# Substitutions in a minibinder against a Nonomuraea DivIVA domain-containing protein

The starting design was a 69-residue helical minibinder, modelled against a DivIVA domain-containing protein from Nonomuraea.

Target sequence: MNRFPRVMGMRSGYDPAEVDALIGRIESTLGRGARDVDPVTADDVRRATFRPKRGGYHETAVDFALEAFVVALETQARSPIRLAMTEPTGEMLREEWFEAQAARVERVAFRPGRMGTGYNEDEVDAFLDRIVATLRGTTEYAVTAKEVREARFSTVLLRSGYLISDVDAFLAGISDVLEQRVTSP

Starting binder: SLSIFEIFFSLYEAIMAGDSDKFKKYSKMAIAATDEPEDVSEVLDEIQNPDSTKEQKKRKLILLFAAFL

Computed backbone of the complex, before any changes:
């Protein structure tokens, strides 16, 4: 049984097993599931990442649901529908969404490069740290969407590096996130 | 029967596409899935307010979705 639409063909989505496991933990924490394992916090959900998988869950559908789960976890003692009926500032949900994206960046894992070829891990990690700081608003030197799209990293040949396609695909998604940060009213 | 996840993602897609017929269709499903149909209907009507941005509509939809979870 699928909680979310699957992507089709050769396309990658989120690993359904990992998504379903996280949602099971969230539902148990909210009192919907039985006896399941560890409780989860809103910050845990914000930081969650999932492996890419061919034919996996549609990423936007999952991300959208996780934003709502964060709200549910943070408002358990209050009525979320009453909050929806008020005119809250966009910054509360926007800030929560950007924190979830920052957590995604912090927890991302890339497969090792093929045939001993990949991006320099130190360079990628340093760039990701700048992205996290930008999404959290903790830096004067924010990374722009343009910088993310134009990012270039040295490749390594005789040591471990990150799989280039994984890094490039991830950063393409992050450039879209950074554009949304700029276009806020 | 569609899951609440599918219903709310379809509402989100309708907002992003500007597809009011799709939004109305899935709004009826969300209203049928709640024990607070008058409050849910009121929020869904406000989401369709033409003066609000897509980001404001998304924000309200996320708050509403959380109420079902």
């Amino acid at each position: 049984m699928n909680r979310f639409p699957r992507v089709m063909g050769m396309r990658s989505g989120y690993d359904p097993a990992e998504v379903d496991a996280l949602i099971g933990r969230i539902e148990s924490t909210l009192g919907r599931g039985a006896r399941d394992v560890d409780p989860v916090t809103a910050d845990d959900v914000r930081r969650a990442t999932f492996r890419p998988k061919r034919g996996g869950y549609h990423e936007t559908a999952v991300d959208f649901a996780l934003e709502a789960f964060v709200v549910a976890l943070e408002t358990q003692a209050r009525s979320p529908i009453r909050l929806a009926m008020t005119e809250p500032t966009g910054e509360m949900l926007r800030e929560e969404w950007f924190e979830a994206q920052a957590a995604r960046v912090e927890r991302v894992a890339f497969r090792p490069g093929r045939m001993g070829t990949g991006y320099n891990e130190d360079e990628v990690d340093a760039f990701l740290d700048r992205i996290v700081a930008t999404l959290r608003g903790t830096t004067e030197y924010a990374v722009t969407a343009k910088e993310v799209r134009e990012a270039r990293f040295s490749t390594v040949l005789l040591r471990s590096g990150y799989l280039i396609s994984d890094v490039d695909a991830f950063l393409a998604g992050i450039s879209d996130v950074l554009e949304q940060r700029v276009t806020s009213p | 029967s569609l899951s609440i996840f599918e219903i709310f993602f379809s509402l989100y897609e309708a907002i992003m596409a500007g597809d009011s017929d799709k939004f109305k269709k899935y709004s009826k499903m969300a209203i049928a899935a709640t024990d607070e149909p008058e409050d849910v209907s009121e929020v869904l009507d406000e989401i369709q307010n033409p003066d609000s941005t897509k980001e404001q509509k998304k924000r309200k939809l996320i708050l509403l979705f959380a109420a079902f979870l």

The binder lay along the target helix carrying T60 through A72. From binder helix 1, F5 touched target F4, A65 and F69, while F9 covered target H58, T60, A61 and F64. Binder Y12 also rested on F64. From helix 4, binder L61, I62, F65 and A66 lined the same surface, and K58 formed a salt bridge with target E67. The binder's last residue, L69, met target A68 and F69 and made a backbone hydrogen bond to R32. Helix 3 and part of helix 4 leaned on target P80 through M85.

All structures and binding outcomes here were computed, and none was measured. Each variant was compared with its parent, the best design up to that point.

## F9Y+L69Q

When F9Y+L69Q was applied, predicted binding weakened. Binder Y9 kept target T60, A61 and F64 but lost H58. Q69 retained the backbone bond to target R32 and the contact with F69, while trading A68 for A72. Both substitutions brought polar groups to a largely nonpolar surface, and either could have been responsible.

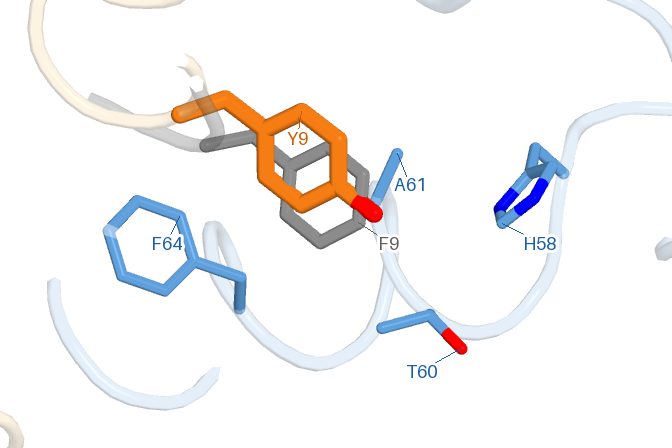
F9Y beside target H58, T60, A61 and F64, with the old side chain gray, the new one orange and target residues blue. The close-ups each come from a single predicted structure, whose polar contacts are dashed; the text counts only contacts that most of the models share.

## V43I+L63F

According to the structural model, V43I+L63F increased binding, and the binder settled into a different position. Binder V43 had touched target A84 and M85, whereas I43 had no consistent partner. Binder position 63 left target L83 and A84, and its new ring met V71. The larger side chains may have favored the new seating, though their contributions could not be separated. This variant became the parent.

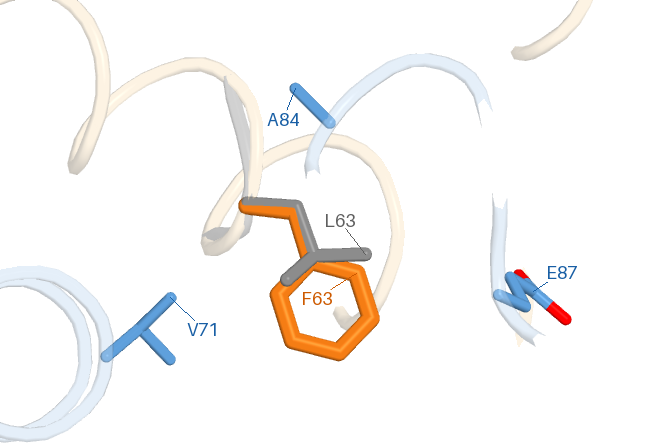
L63F with target V71, A84 and E87, the old binder overlaid on the new pose.

## R59L+A66N

Predicted affinity fell after R59L+A66N, and the binder moved. Binder position 59 made no lasting contact as either residue. Binder A66 had fitted against target A68, V71 and A72, but N66 kept only A72. A larger, polar amide probably suited this close nonpolar spot poorly, although R59L may have contributed.

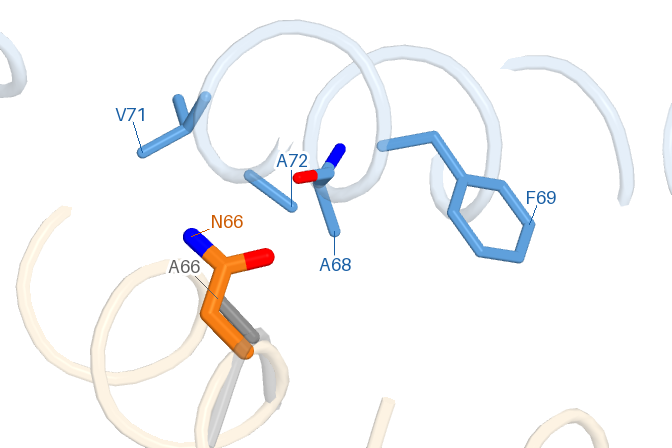
A66N with target A68, F69, V71 and A72, the old binder overlaid on the new pose.

## L69I

The L69I variant had about the same predicted affinity as the parent. Like leucine, binder I69 touched target A68 and F69 and bonded to R32 through its backbone, and binder I62 picked up target A109. Either aliphatic shape seemed to serve here. The parent kept its leucine.

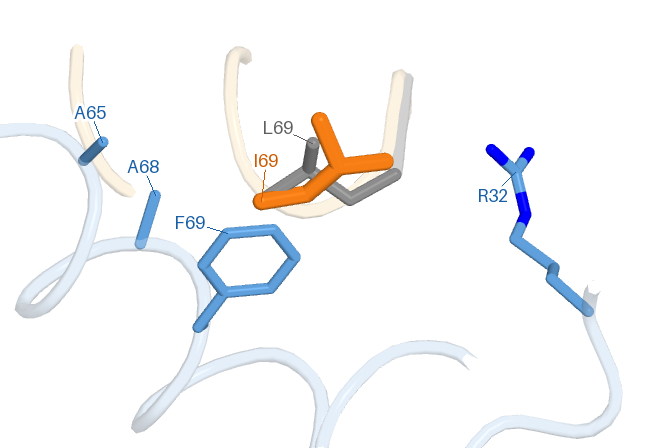
L69I with target R32, A65, A68 and F69, the old binder overlaid on the new pose.

## E55D+F63R

The binder bearing E55D+F63R was predicted to hold the target about as well as the parent. Neither acid at binder position 55 engaged the target consistently. Binder R63 gave up the ring's contact with target V71, and the binder repositioned, which suggested that this contact was dispensable. Neither substitution was kept.

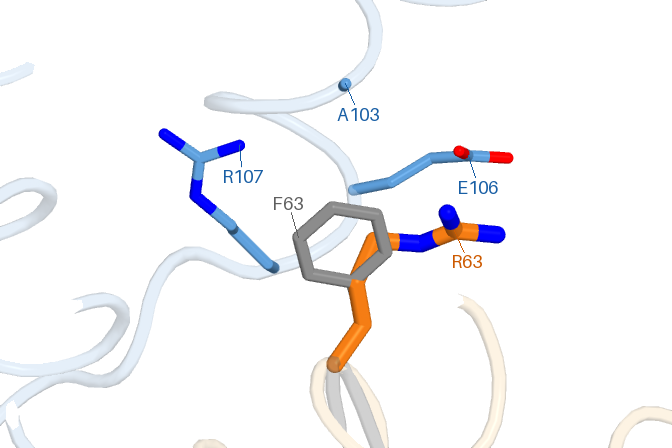
F63R with target A103, E106 and R107, the old binder overlaid on the new pose.

## Y12V+L69Y

With Y12V+L69Y installed, the model gave a far weaker binder. Binder V12 still touched target F64. Y69 reached target E27, L30, R32 and F69, hydrogen bonding to E27 and, through its backbone, to Q76. However, it lost A68 and the backbone bond to R32. The binder also shifted, breaking the salt bridge between its K58 and target E67. The bulky tyrosine may have unseated it, or valine may have covered F64 less well.

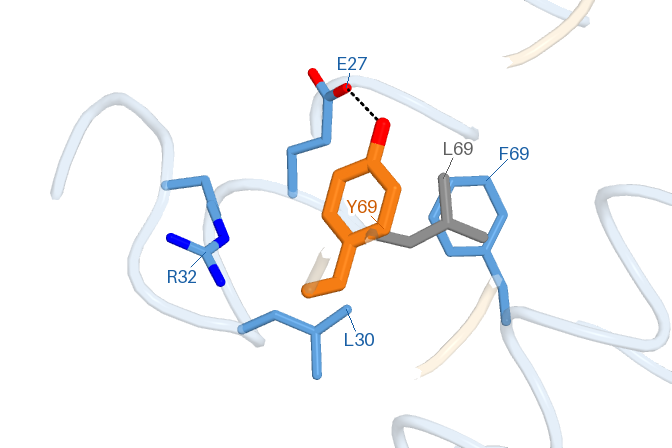
L69Y with target E27, L30, R32 and F69, the old binder overlaid on the new pose.

## F63Y+A66R

Applying F63Y+A66R weakened the modelled binding. Binder Y63 left target V71 and only grazed A84 and M85. R66 kept target V71 and A72 and hydrogen bonded to S79 and the A77 backbone, but it lost A68, as asparagine had. The binder moved, and its F9 came off target F64. This again hinted that position 66 had little room, though F63Y could have shared the cost.

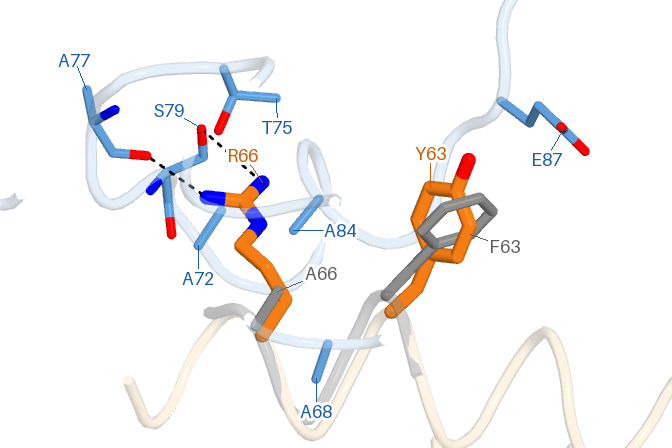
A66R and F63Y with target A68, A72, T75, A77, S79, A84 and E87.

## D39E+L69E

In the model, D39E+L69E sharply decreased binding. Binder E39 brushed target R114, where aspartate had had no regular partner. E69 added a salt bridge to target R32 but lost A68. As the binder shifted, its F5, I62 and F65 lost target F69, A68 and A65, respectively. The new charge pair apparently could not make up for the disturbed nonpolar packing.

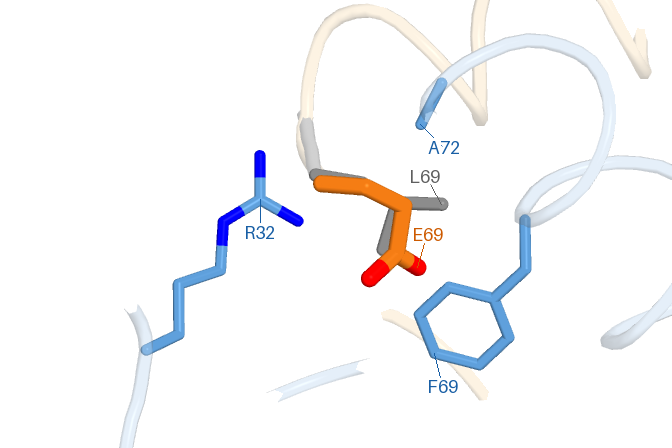
L69E with target R32, F69 and A72, the old binder overlaid on the new pose.

## F8L+F9Y

Computed affinity after F8L+F9Y was greatly reduced. Binder F8 had only skimmed target F64, whereas L8 lay against F64 and A65, and Y9 kept all of phenylalanine's partners. The binder changed position, and its A66 lost target A68. These contacts did not readily explain so large a drop, although both variants carrying F9Y had now fared worse.

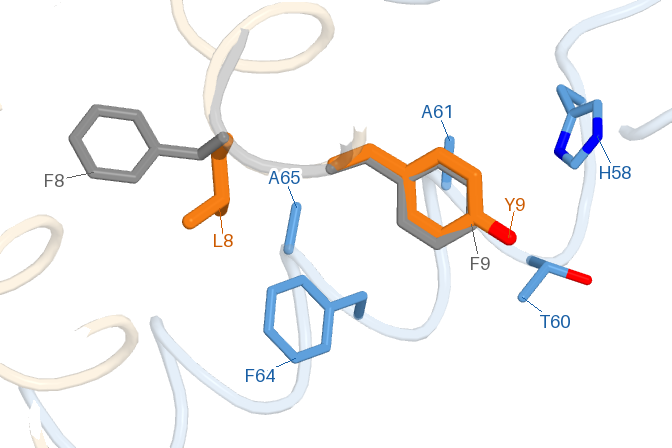
F9Y and F8L with target H58, T60, A61, F64 and A65, the old binder overlaid on the new pose.

## E36R+L61S

Variant E36R+L61S was similar to the parent in predicted affinity. Binder position 36, in a loop, stayed unengaged with either charge. S61 still touched target F64, so a large side chain seemed unnecessary there. Binder E6 gained target P5, while binder A66 lost target A72. The parent was retained.

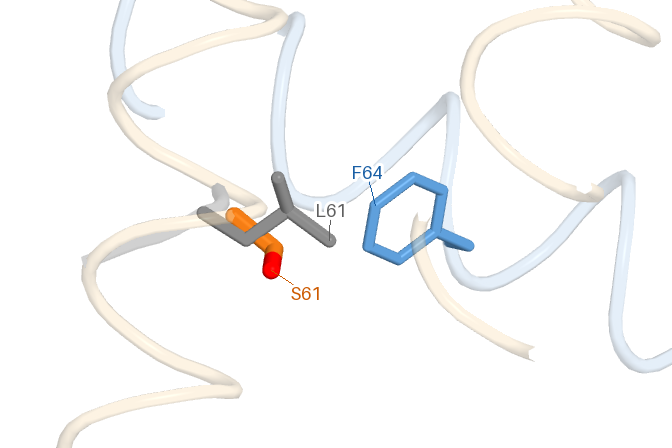
L61S beside target F64.

## F5Y+F9H

The binder carrying F5Y+F9H was expected to bind less well than the parent. Binder Y5 kept its predecessor's partners, added target R3 and hydrogen bonded to E27. H9 hydrogen bonded to target T60 and the A61 backbone but lost F64. Polar groups must shed water to enter an interface, and the new bonds may not have repaid that cost.

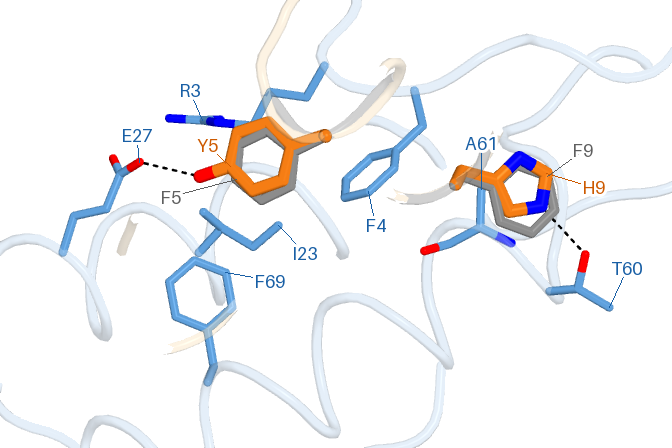
F5Y and F9H with target R3, F4, I23, E27, T60, A61 and F69, the old binder overlaid on the new pose.

## F5H+F9M

With F5H+F9M in place, the binder was predicted to be inferior. Binder H5 held only target F69, giving up F4 and A65, and M9 lost target H58. Phenylalanine's broad nonpolar face probably covered these patches better than a smaller polar ring or a flexible chain, though neither substitution was tested alone.

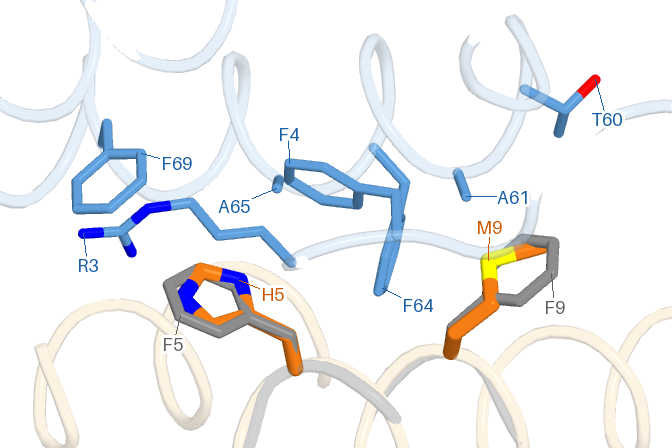
F9M and F5H with target R3, F4, T60, A61, F64, A65 and F69, the old binder overlaid on the new pose.

## E55P+L69I

When E55P+L69I was introduced, computed binding weakened. Binder I69 preserved leucine's contacts, and position 55 remained without a stable partner, yet the binder shifted. Because L69I alone had been neutral, proline was the likelier cause. It lacks a backbone amide hydrogen and restricts backbone angles, so it may have distorted helix 4.

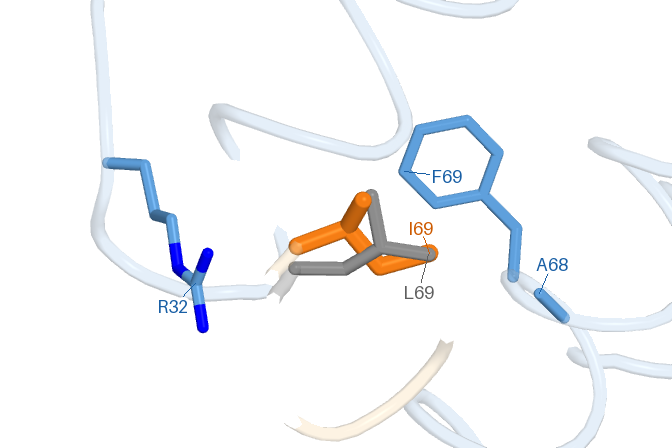
L69I with target R32, A68 and F69, the old binder overlaid on the new pose.

## L64E

According to the model, L64E left binding essentially unaffected. Binder L64 had touched target I81 in the starting design but was no longer engaged in the parent, and neither was E64, which probably explained why a charge was tolerated. Small changes elsewhere, including binder N49 gaining target S160 and binder F5 losing target F69, brought no net benefit. The substitution was not kept.

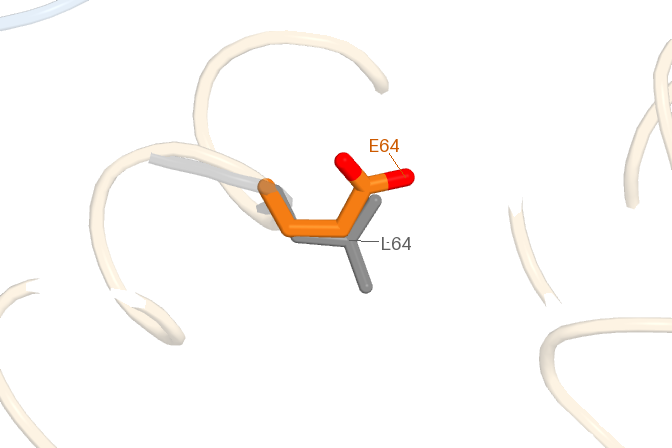
L64E, with no target residue close enough to be drawn.

## Y12H

Predicted affinity improved after Y12H. Binder H12 lay against target F64, as tyrosine had, while binder F9 lost that contact. Farther away, binder E46 gained target P112, and binder N49 gained target R159 and S160. The smaller ring may have let the binder settle toward those loops, although the local contacts alone did not explain the gain. This substitution was carried forward.

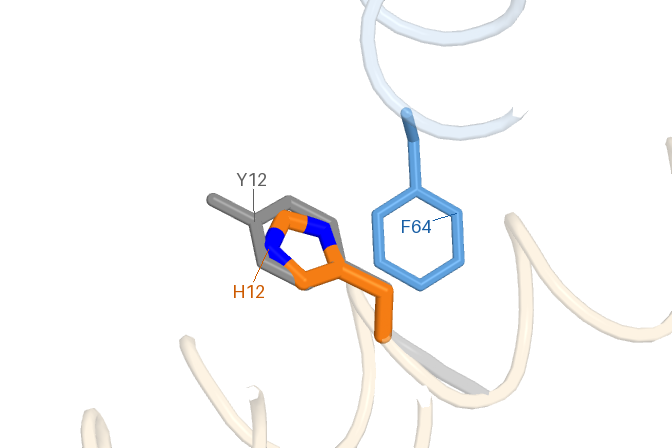
Y12H beside target F64.

## The final design

The best design was V43I+L63F+Y12H. It was predicted to bind far better than the starting design, and its interface was modelled with confidence.

Final binder: SLSIFEIFFSLHEAIMAGDSDKFKKYSKMAIAATDEPEDVSEILDEIQNPDSTKEQKKRKLIFLFAAFL

It kept the original hold around target F64 but had exchanged target P80 through M85 for another surface. Binder I43 now touched target P112, and binder F63 lay against target A109, F110 and R111. Binder E42, R59 and K60 formed salt bridges with target R114, D125 and E121, respectively.

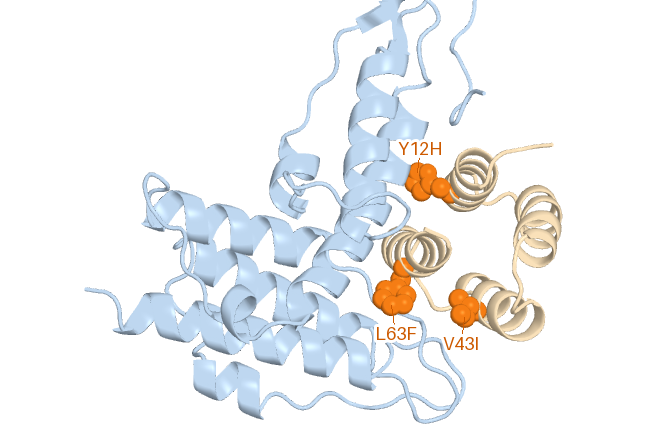
The final complex, with the target pale blue, the binder pale orange and side chains that differ from the start as orange spheres.

## What the target wants from a binder

The predictions favored nonpolar coverage of the target helix around F64, A65, A68 and F69. That meant phenylalanine at binder positions 5 and 9, the existing I62 and F65, a small alanine at 66, and leucine or isoleucine at 69 with its backbone bonded to target R32. At binder position 12, histidine outperformed tyrosine, the only gain traced to a single substitution.

Around this core, the favored design placed I43 and F63 against the target's A109 to P112 loop, although arginine at 63 had been tolerated in an earlier parent. It also matched the target's charges with binder E42, K58, R59 and K60. Binder positions 36, 61 and 64 accepted polar replacements without benefit.

The predictions argued against enlarging binder position 66, putting polar or bulky residues at 69, replacing the phenylalanines at 5 and 9, and placing proline at 55. These cautions all came from paired substitutions, so individual blame remained uncertain. Still, extra hydrogen bonds or a new salt bridge repeatedly accompanied weaker predicted binding when nonpolar contacts on the central helix were lost.